Side-chain replacements in a minibinder against a bacterial Rrf2 family regulator

The chemical problem at this site is how to cover a broad, largely nonpolar surface while accommodating the charges and backbone groups scattered across it. The target, a bacterial Rrf2 family transcriptional regulator, presents helices rich in leucine and valine, a short strand, and several glutamates and arginines.

Target sequence: MAALLKMSEATALGLHAMVLAARARGAISAPALAEELRASGAHVAKVLHALTRAGLLESKRGPGGGYILARSASKTTLLEVYETLEGSVRRDGCLFAKPVCEQIGCILGSLVERVRNEVIEYLATTTLEDAANGPRR

Starting minibinder, 65 residues: DEDEDDSPFFRFLRFFLRDFFGDFLKSRFGITEEEVFSFVRDGGMKESFDLVEVIVILRIRKRSQ

The binder's first helix lays phenylalanines against target residues including Met7, His16 and Tyr122. Its strand pairs with the target's backbone around Met7, and its third helix meets the target's Leu111, Val112 and Val115. All structures and binding effects described here are inferred by computation, and none is measured. Each design is made from the current lead, initially the starting sequence, and every replacement is in the binder.

Phe15→Val and Phe29→Asn, both in the first helix, are together predicted to leave binding about the same. Phe15 lies against the target's His16, Val19 and Arg23, whereas valine only grazes His16. Phe29 covers the target's Val115, Glu118 and Val119, whereas asparagine just reaches Glu118. New contacts from the binder's Phe12 and Phe16 may offset these losses. The starting sequence remains the current lead.

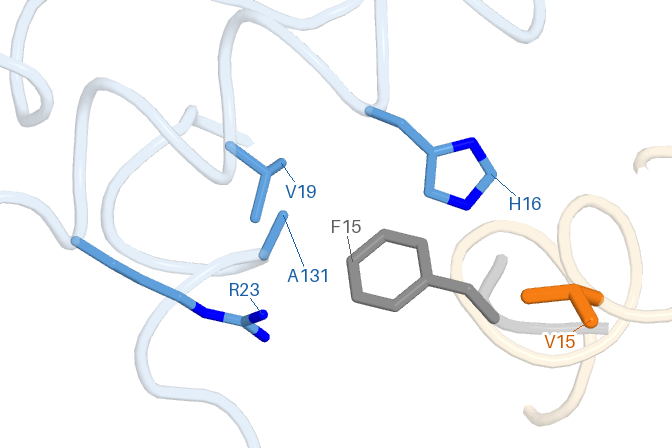
Phe15→Val, with the old side chain in gray, the new one in orange, and target residues His16, Val19, Arg23 and Ala131 in blue. Only one of the repeated predictions is pictured each time, with dashes for its possible hydrogen bonds; only those that persist from model to model count as bonds in the text.

Phe20→Trp in the first helix and Val56→Ile in the third are predicted to be harmless, with no real gain. Tryptophan rests on the target's Leu78 and Ala131, as phenylalanine does. Isoleucine keeps the target's Val112 and Val115 but loses Leu111. The extra bulk appears to find nothing more to hold, and neither replacement is kept.

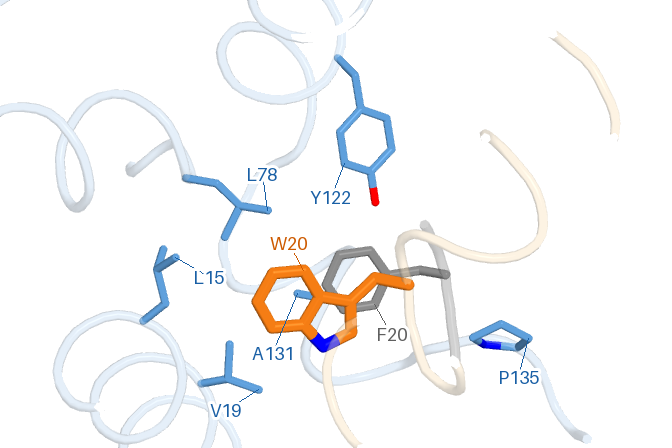
Phe20→Trp among target residues including Val19, Leu78, Tyr122 and Ala131.

Asp5→Glu in the opening loop and Ser27→Arg in the first helix are predicted to strengthen binding. Neither position touches the target consistently, before or after, and elsewhere the binder's Ser48 loses contact with the target's Lys6. The contacts do not explain the gain, and neither replacement can be credited alone. This design becomes the current lead.

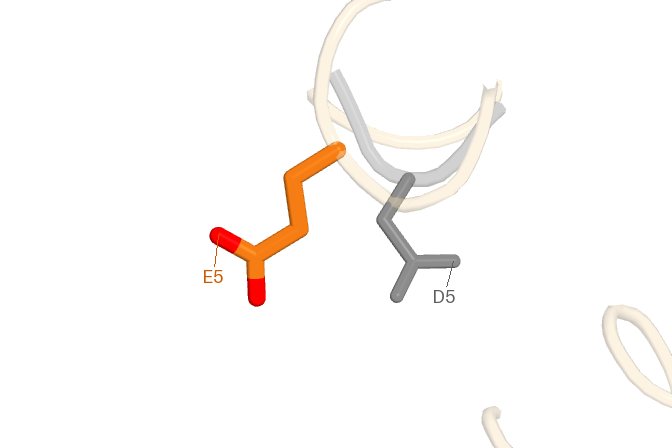
Asp5→Glu, with no target residue near enough to be drawn.

With Phe9→Glu in the first helix and Phe49→Met in the strand, binding is predicted to weaken. Phe9 brushes the target's Met7, Glu9 and Ala12, while glutamate finds no lasting partner. Methionine preserves both the backbone hydrogen bond and the packing that Phe49 has with the target's Met7. The binder also shifts on the target. Repulsion from the target's Glu9 is a plausible cause, though losing either aromatic ring could matter too. The pair is dropped.

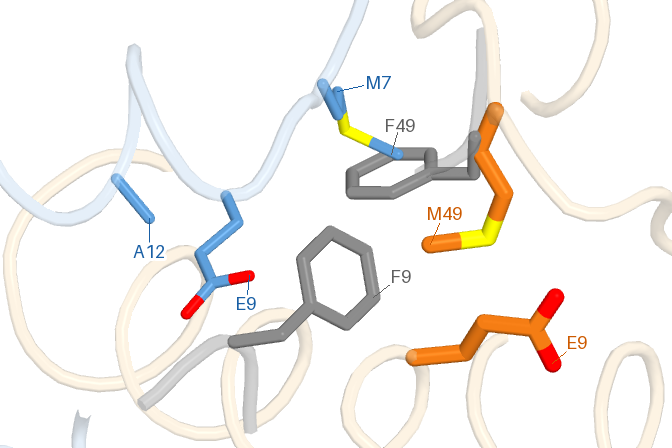
Phe49→Met and Phe9→Glu beside target residues Met7, Glu9 and Ala12.

Pro8→Tyr and Arg18→Trp, in the first helix, are predicted to make little difference. Tyrosine keeps proline's contacts with the target's Leu13 and Ala39 and trades Arg38 for Glu9. Tryptophan reaches the target's Arg137 from a previously unengaged position. Contacts lost by the binder's Arg11, Phe12 and Leu51 may cancel that addition, and the current lead stands.

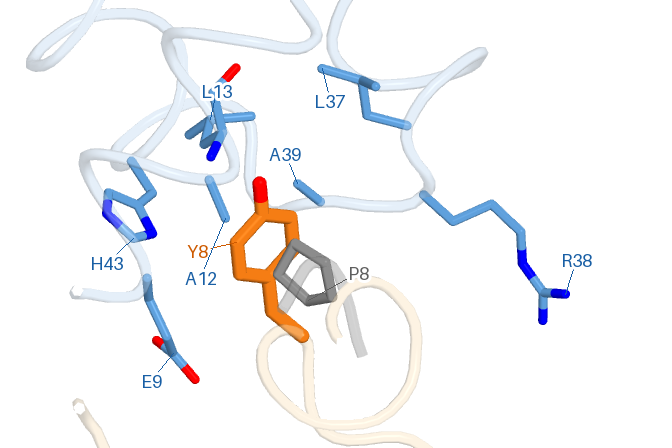
Pro8→Tyr with target residues including Glu9, Leu13, Arg38 and Ala39.

Asp50→Phe in the strand and Ile55→Lys in the third helix are predicted to be very harmful. In the current lead, Asp50 hydrogen-bonds to the backbone of the target's Leu4 and Leu5, and Ile55 sits against the target's Val115. The new binder cannot be placed reliably, so its contacts are unknown. A phenylalanine side chain cannot reproduce those hydrogen bonds, and lysine brings charge to a nonpolar patch. Either could be responsible, and both are discarded.

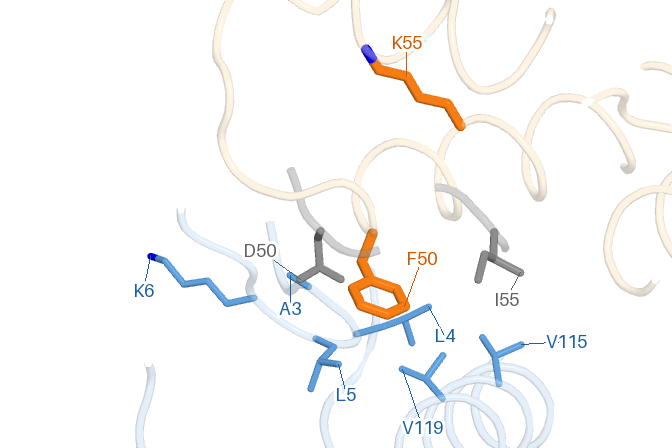
Asp50→Phe and Ile55→Lys with target residues including Leu4, Leu5, Val115 and Val119.

Predicted binding holds steady with Asp6→Met in the opening loop and Asp19→Lys in the first helix. Methionine gives up a salt bridge to the target's Arg38. Asp19 only skims the target's Pro135 and Arg137, while lysine hydrogen-bonds to the backbone of the target's Ala131 but approaches its positively charged Arg23. The salt bridge seems dispensable in this combination. Neither replacement is carried forward.

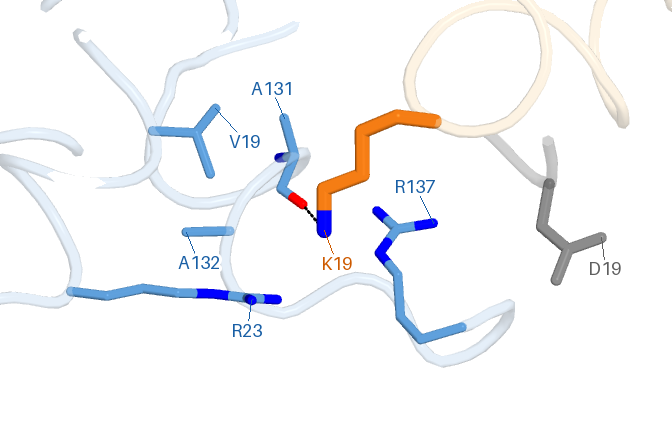
Asp19→Lys near target residues Arg23, Ala131 and Arg137, with the old binder laid onto the new pose.

Phe15→Trp alone is predicted to be neutral. In the current lead this first-helix phenylalanine touches the target's His16 and Val19, and the larger ring touches Leu15 and His16 instead. One nonpolar neighbour is exchanged for another, apparently an even trade, so phenylalanine stays.

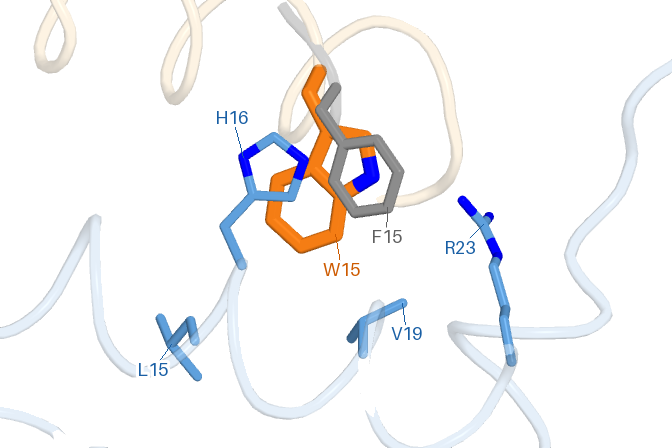
Phe15→Trp beside target residues Leu15, His16, Val19 and Arg23.

Combining Phe15→Trp with Phe21→Leu, also in the first helix, leaves predicted binding essentially unchanged. Tryptophan again meets the target's Leu15 and His16. Leucine retains the target's Tyr122 but no longer reaches Val119, while the binder's Phe16 picks up the target's Met7 and Leu15. A smaller nonpolar residue seems tolerable at position 21 here. The current lead is retained.

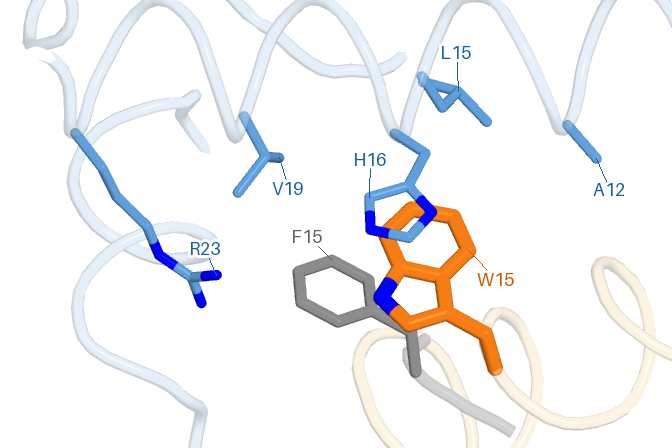
Phe15→Trp with target residues Ala12, Leu15, His16, Val19 and Arg23.

Asp6→Asn in the opening loop and Val52→Thr in the third helix are predicted to weaken binding. Asparagine reduces the salt bridge with the target's Arg38 to a glancing contact. Val52 nestles among the target's Leu4, Leu5, Val115, Arg116 and Val119, and threonine loses Leu5 and Val119. Since the design with methionine at position 6 tolerates losing the bridge, the likelier cause is threonine's hydroxyl in a mostly nonpolar pocket, although no design isolates it. Both replacements are set aside.

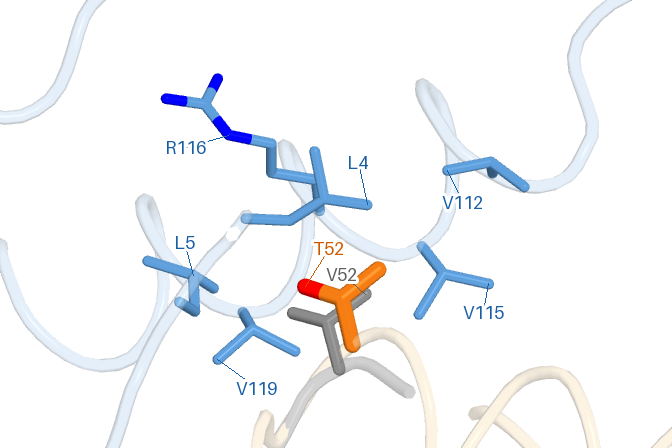
Val52→Thr among target residues including Leu4, Leu5, Val115, Arg116 and Val119.

Arg11→Asp, a charge reversal in the first helix, is predicted to be neither helpful nor harmful. Arginine hydrogen-bonds to the backbone of the target's Glu36 and lies against its like-charged Arg38. Aspartate removes that repulsion but hardly reaches Arg38, and the binder's Asp6 loses its salt bridge. These effects may balance, and arginine is kept.

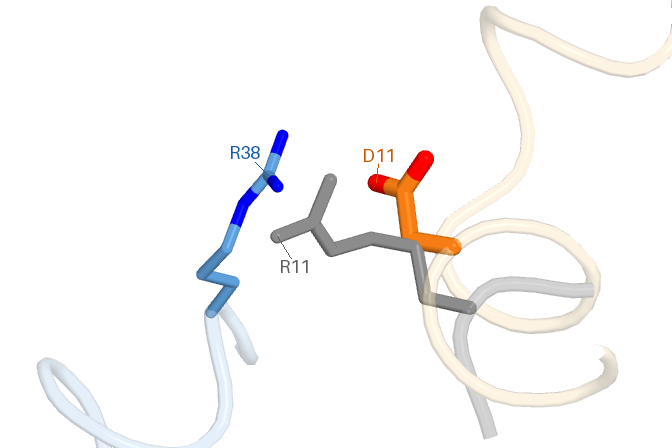
Arg11→Asp beside the target's Arg38, with the old binder laid onto the new pose.

Phe12→Asn and Leu13→Thr, neighbours in the first helix, are predicted to be helpful. Phe12 contacts the target's Met7, Ala12, Leu15 and His16, whereas asparagine hydrogen-bonds to the target's Glu9. Binder position 13 has no persistent contact in either form. The binder's Phe16 now settles against the target's Met7, Ala12 and Leu15, while contacts from the binder's Asp6 and Pro8 fall away. One reading is that Phe16 takes over much of the vacated surface, so a hydrogen bond is added at little cost in packing. The gain belongs to the pair, and both enter the current lead.

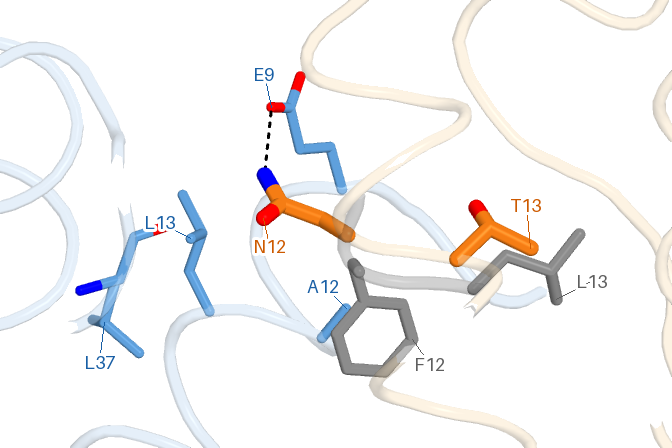
Phe12→Asn and Leu13→Thr near target residues Glu9, Ala12, Leu13 and Leu37, with the old binder laid onto the new pose.

Phe21→Leu in the first helix and Leu51→Ser in the third are predicted to weaken binding greatly. In the current lead, Phe21 touches the target's Met7, Tyr122 and Leu123. Leu51 also touches Met7 and shares a backbone hydrogen bond with the target's Leu5. No dependable arrangement emerges for the new complex. The earlier tolerance of leucine at position 21 casts suspicion on serine, but the lead has since changed, and thinning both side chains around Met7 may be what matters. The design is dropped.

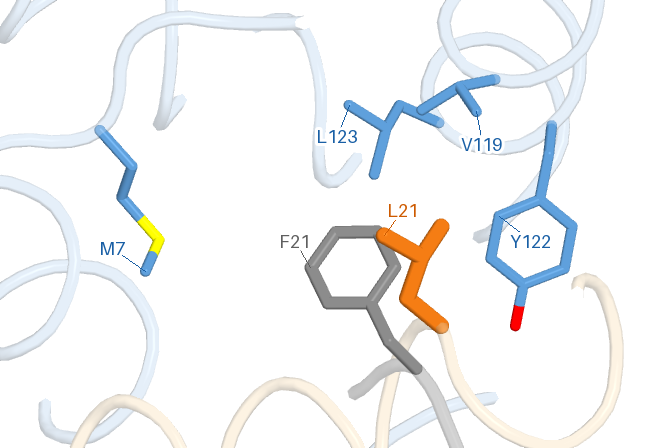
Phe21→Leu with target residues Met7, Val119, Tyr122 and Leu123.

Arg27→Lys and Phe29→Asp, in the first helix, are predicted to be harmful. Neither residue at position 27 holds on to the target, and aspartate forfeits Phe29's contacts with the target's Val115, Glu118 and Val119. Asparagine at position 29 is tolerated in an earlier combination, so losing the ring may not be the whole cause. A negative charge near the target's Glu118 could add a penalty, and a contribution from lysine cannot be excluded. The current lead stays.

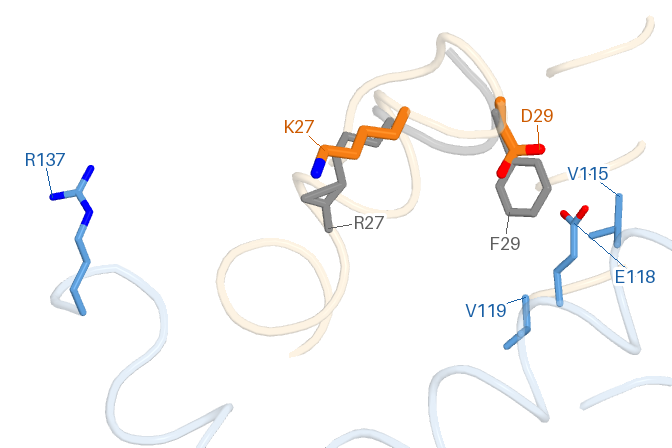
Phe29→Asp and Arg27→Lys with target residues Val115, Glu118, Val119 and Arg137.

Phe15→Trp in the first helix and Leu51→Phe in the third are predicted to be harmless, without improving binding. Tryptophan makes fuller contact with the target's His16. Phe51 keeps the backbone hydrogen bond to the target's Leu5 and moves its packing from Met7 to Leu5 and Val119. Taken with the serine design, this suggests that position 51 needs nonpolar bulk more than one exact shape. Neither replacement is adopted.

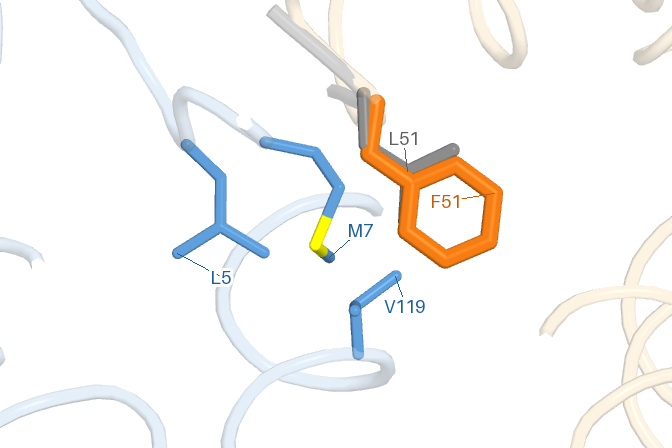
Leu51→Phe beside target residues Leu5, Met7 and Val119.

Phe20→Val, alone in the first helix, is predicted to strengthen binding. In the current lead the ring touches the target's Leu15, His16, Val19, Leu78 and Ala131. Valine keeps only Ala131, along with the hydrogen bond from its backbone to the target's Tyr122. Contacts also shift around the binder's Asn12, but the same shifts appear in the preceding two designs without a gain. Simple relief of crowding is doubtful too, since tryptophan is tolerated here in an earlier background. The contacts leave the improvement unexplained, and valine joins the current lead.

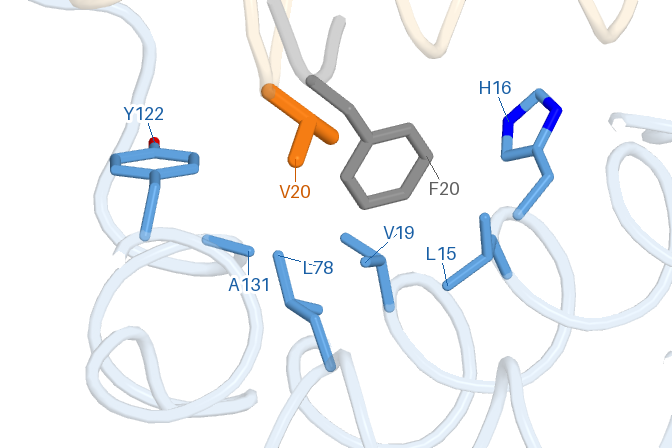
Phe20→Val among target residues Leu15, His16, Val19, Leu78, Tyr122 and Ala131.

This design is the best overall. It carries Asp5→Glu, Phe12→Asn, Leu13→Thr, Phe20→Val and Ser27→Arg, and is predicted to bind far better than the starting sequence, with a confidently modelled interface.

Final sequence: DEDEEDSPFFRNTRFFLRDVFGDFLKRRFGITEEEVFSFVRDGGMKESFDLVEVIVILRIRKRSQ

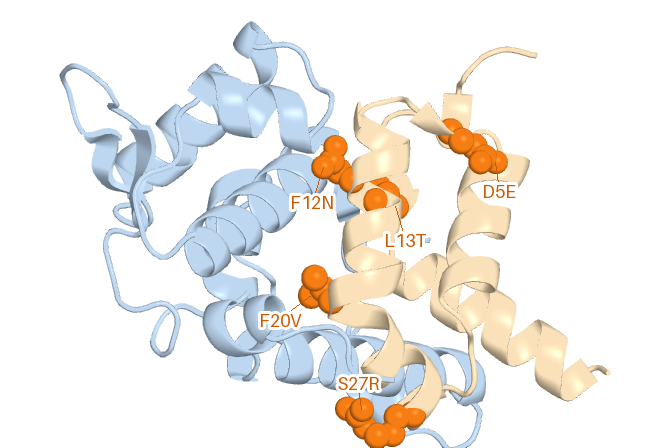
The whole final complex, with the target in pale blue, the binder in pale orange, and side chains that differ from the start as orange spheres.

The predictions favor a binder that pairs its backbone with the target's Leu5, Met7 and Glu9, through binder positions 51, 49 and 47, and surrounds that pairing with nonpolar side chains. They favor keeping aspartate at 50 for its hydrogen bonds to the target's backbone, leucine or phenylalanine at 51, valine at 52 and isoleucine at 55, though these preferences come from paired replacements. The binder's Phe21, Phe24 and Phe29 cover the target helix around Val119, with its Arg28 bridging to the target's Glu118 and its Val56 and Ile60 extending the nonpolar cover.

In the first helix, the predictions favor valine at 20 and the combination of asparagine at 12 with threonine at 13. In the final model, Asn12 hydrogen-bonds to the target's His16 and the backbone of its Leu37, while the binder's Phe16 covers the target's Met7 and Leu15. Glutamate at 5 with arginine at 27 is also favored, for no evident structural reason. Binder positions 8, 11, 15, 18 and 19 appear permissive, and larger rings bring no predicted gain where tried. The changes to avoid are those found in designs with weaker predicted binding: acidic residues at 9 or 29, polar or charged residues at 51, 52 or 55, and an aromatic ring in place of Asp50.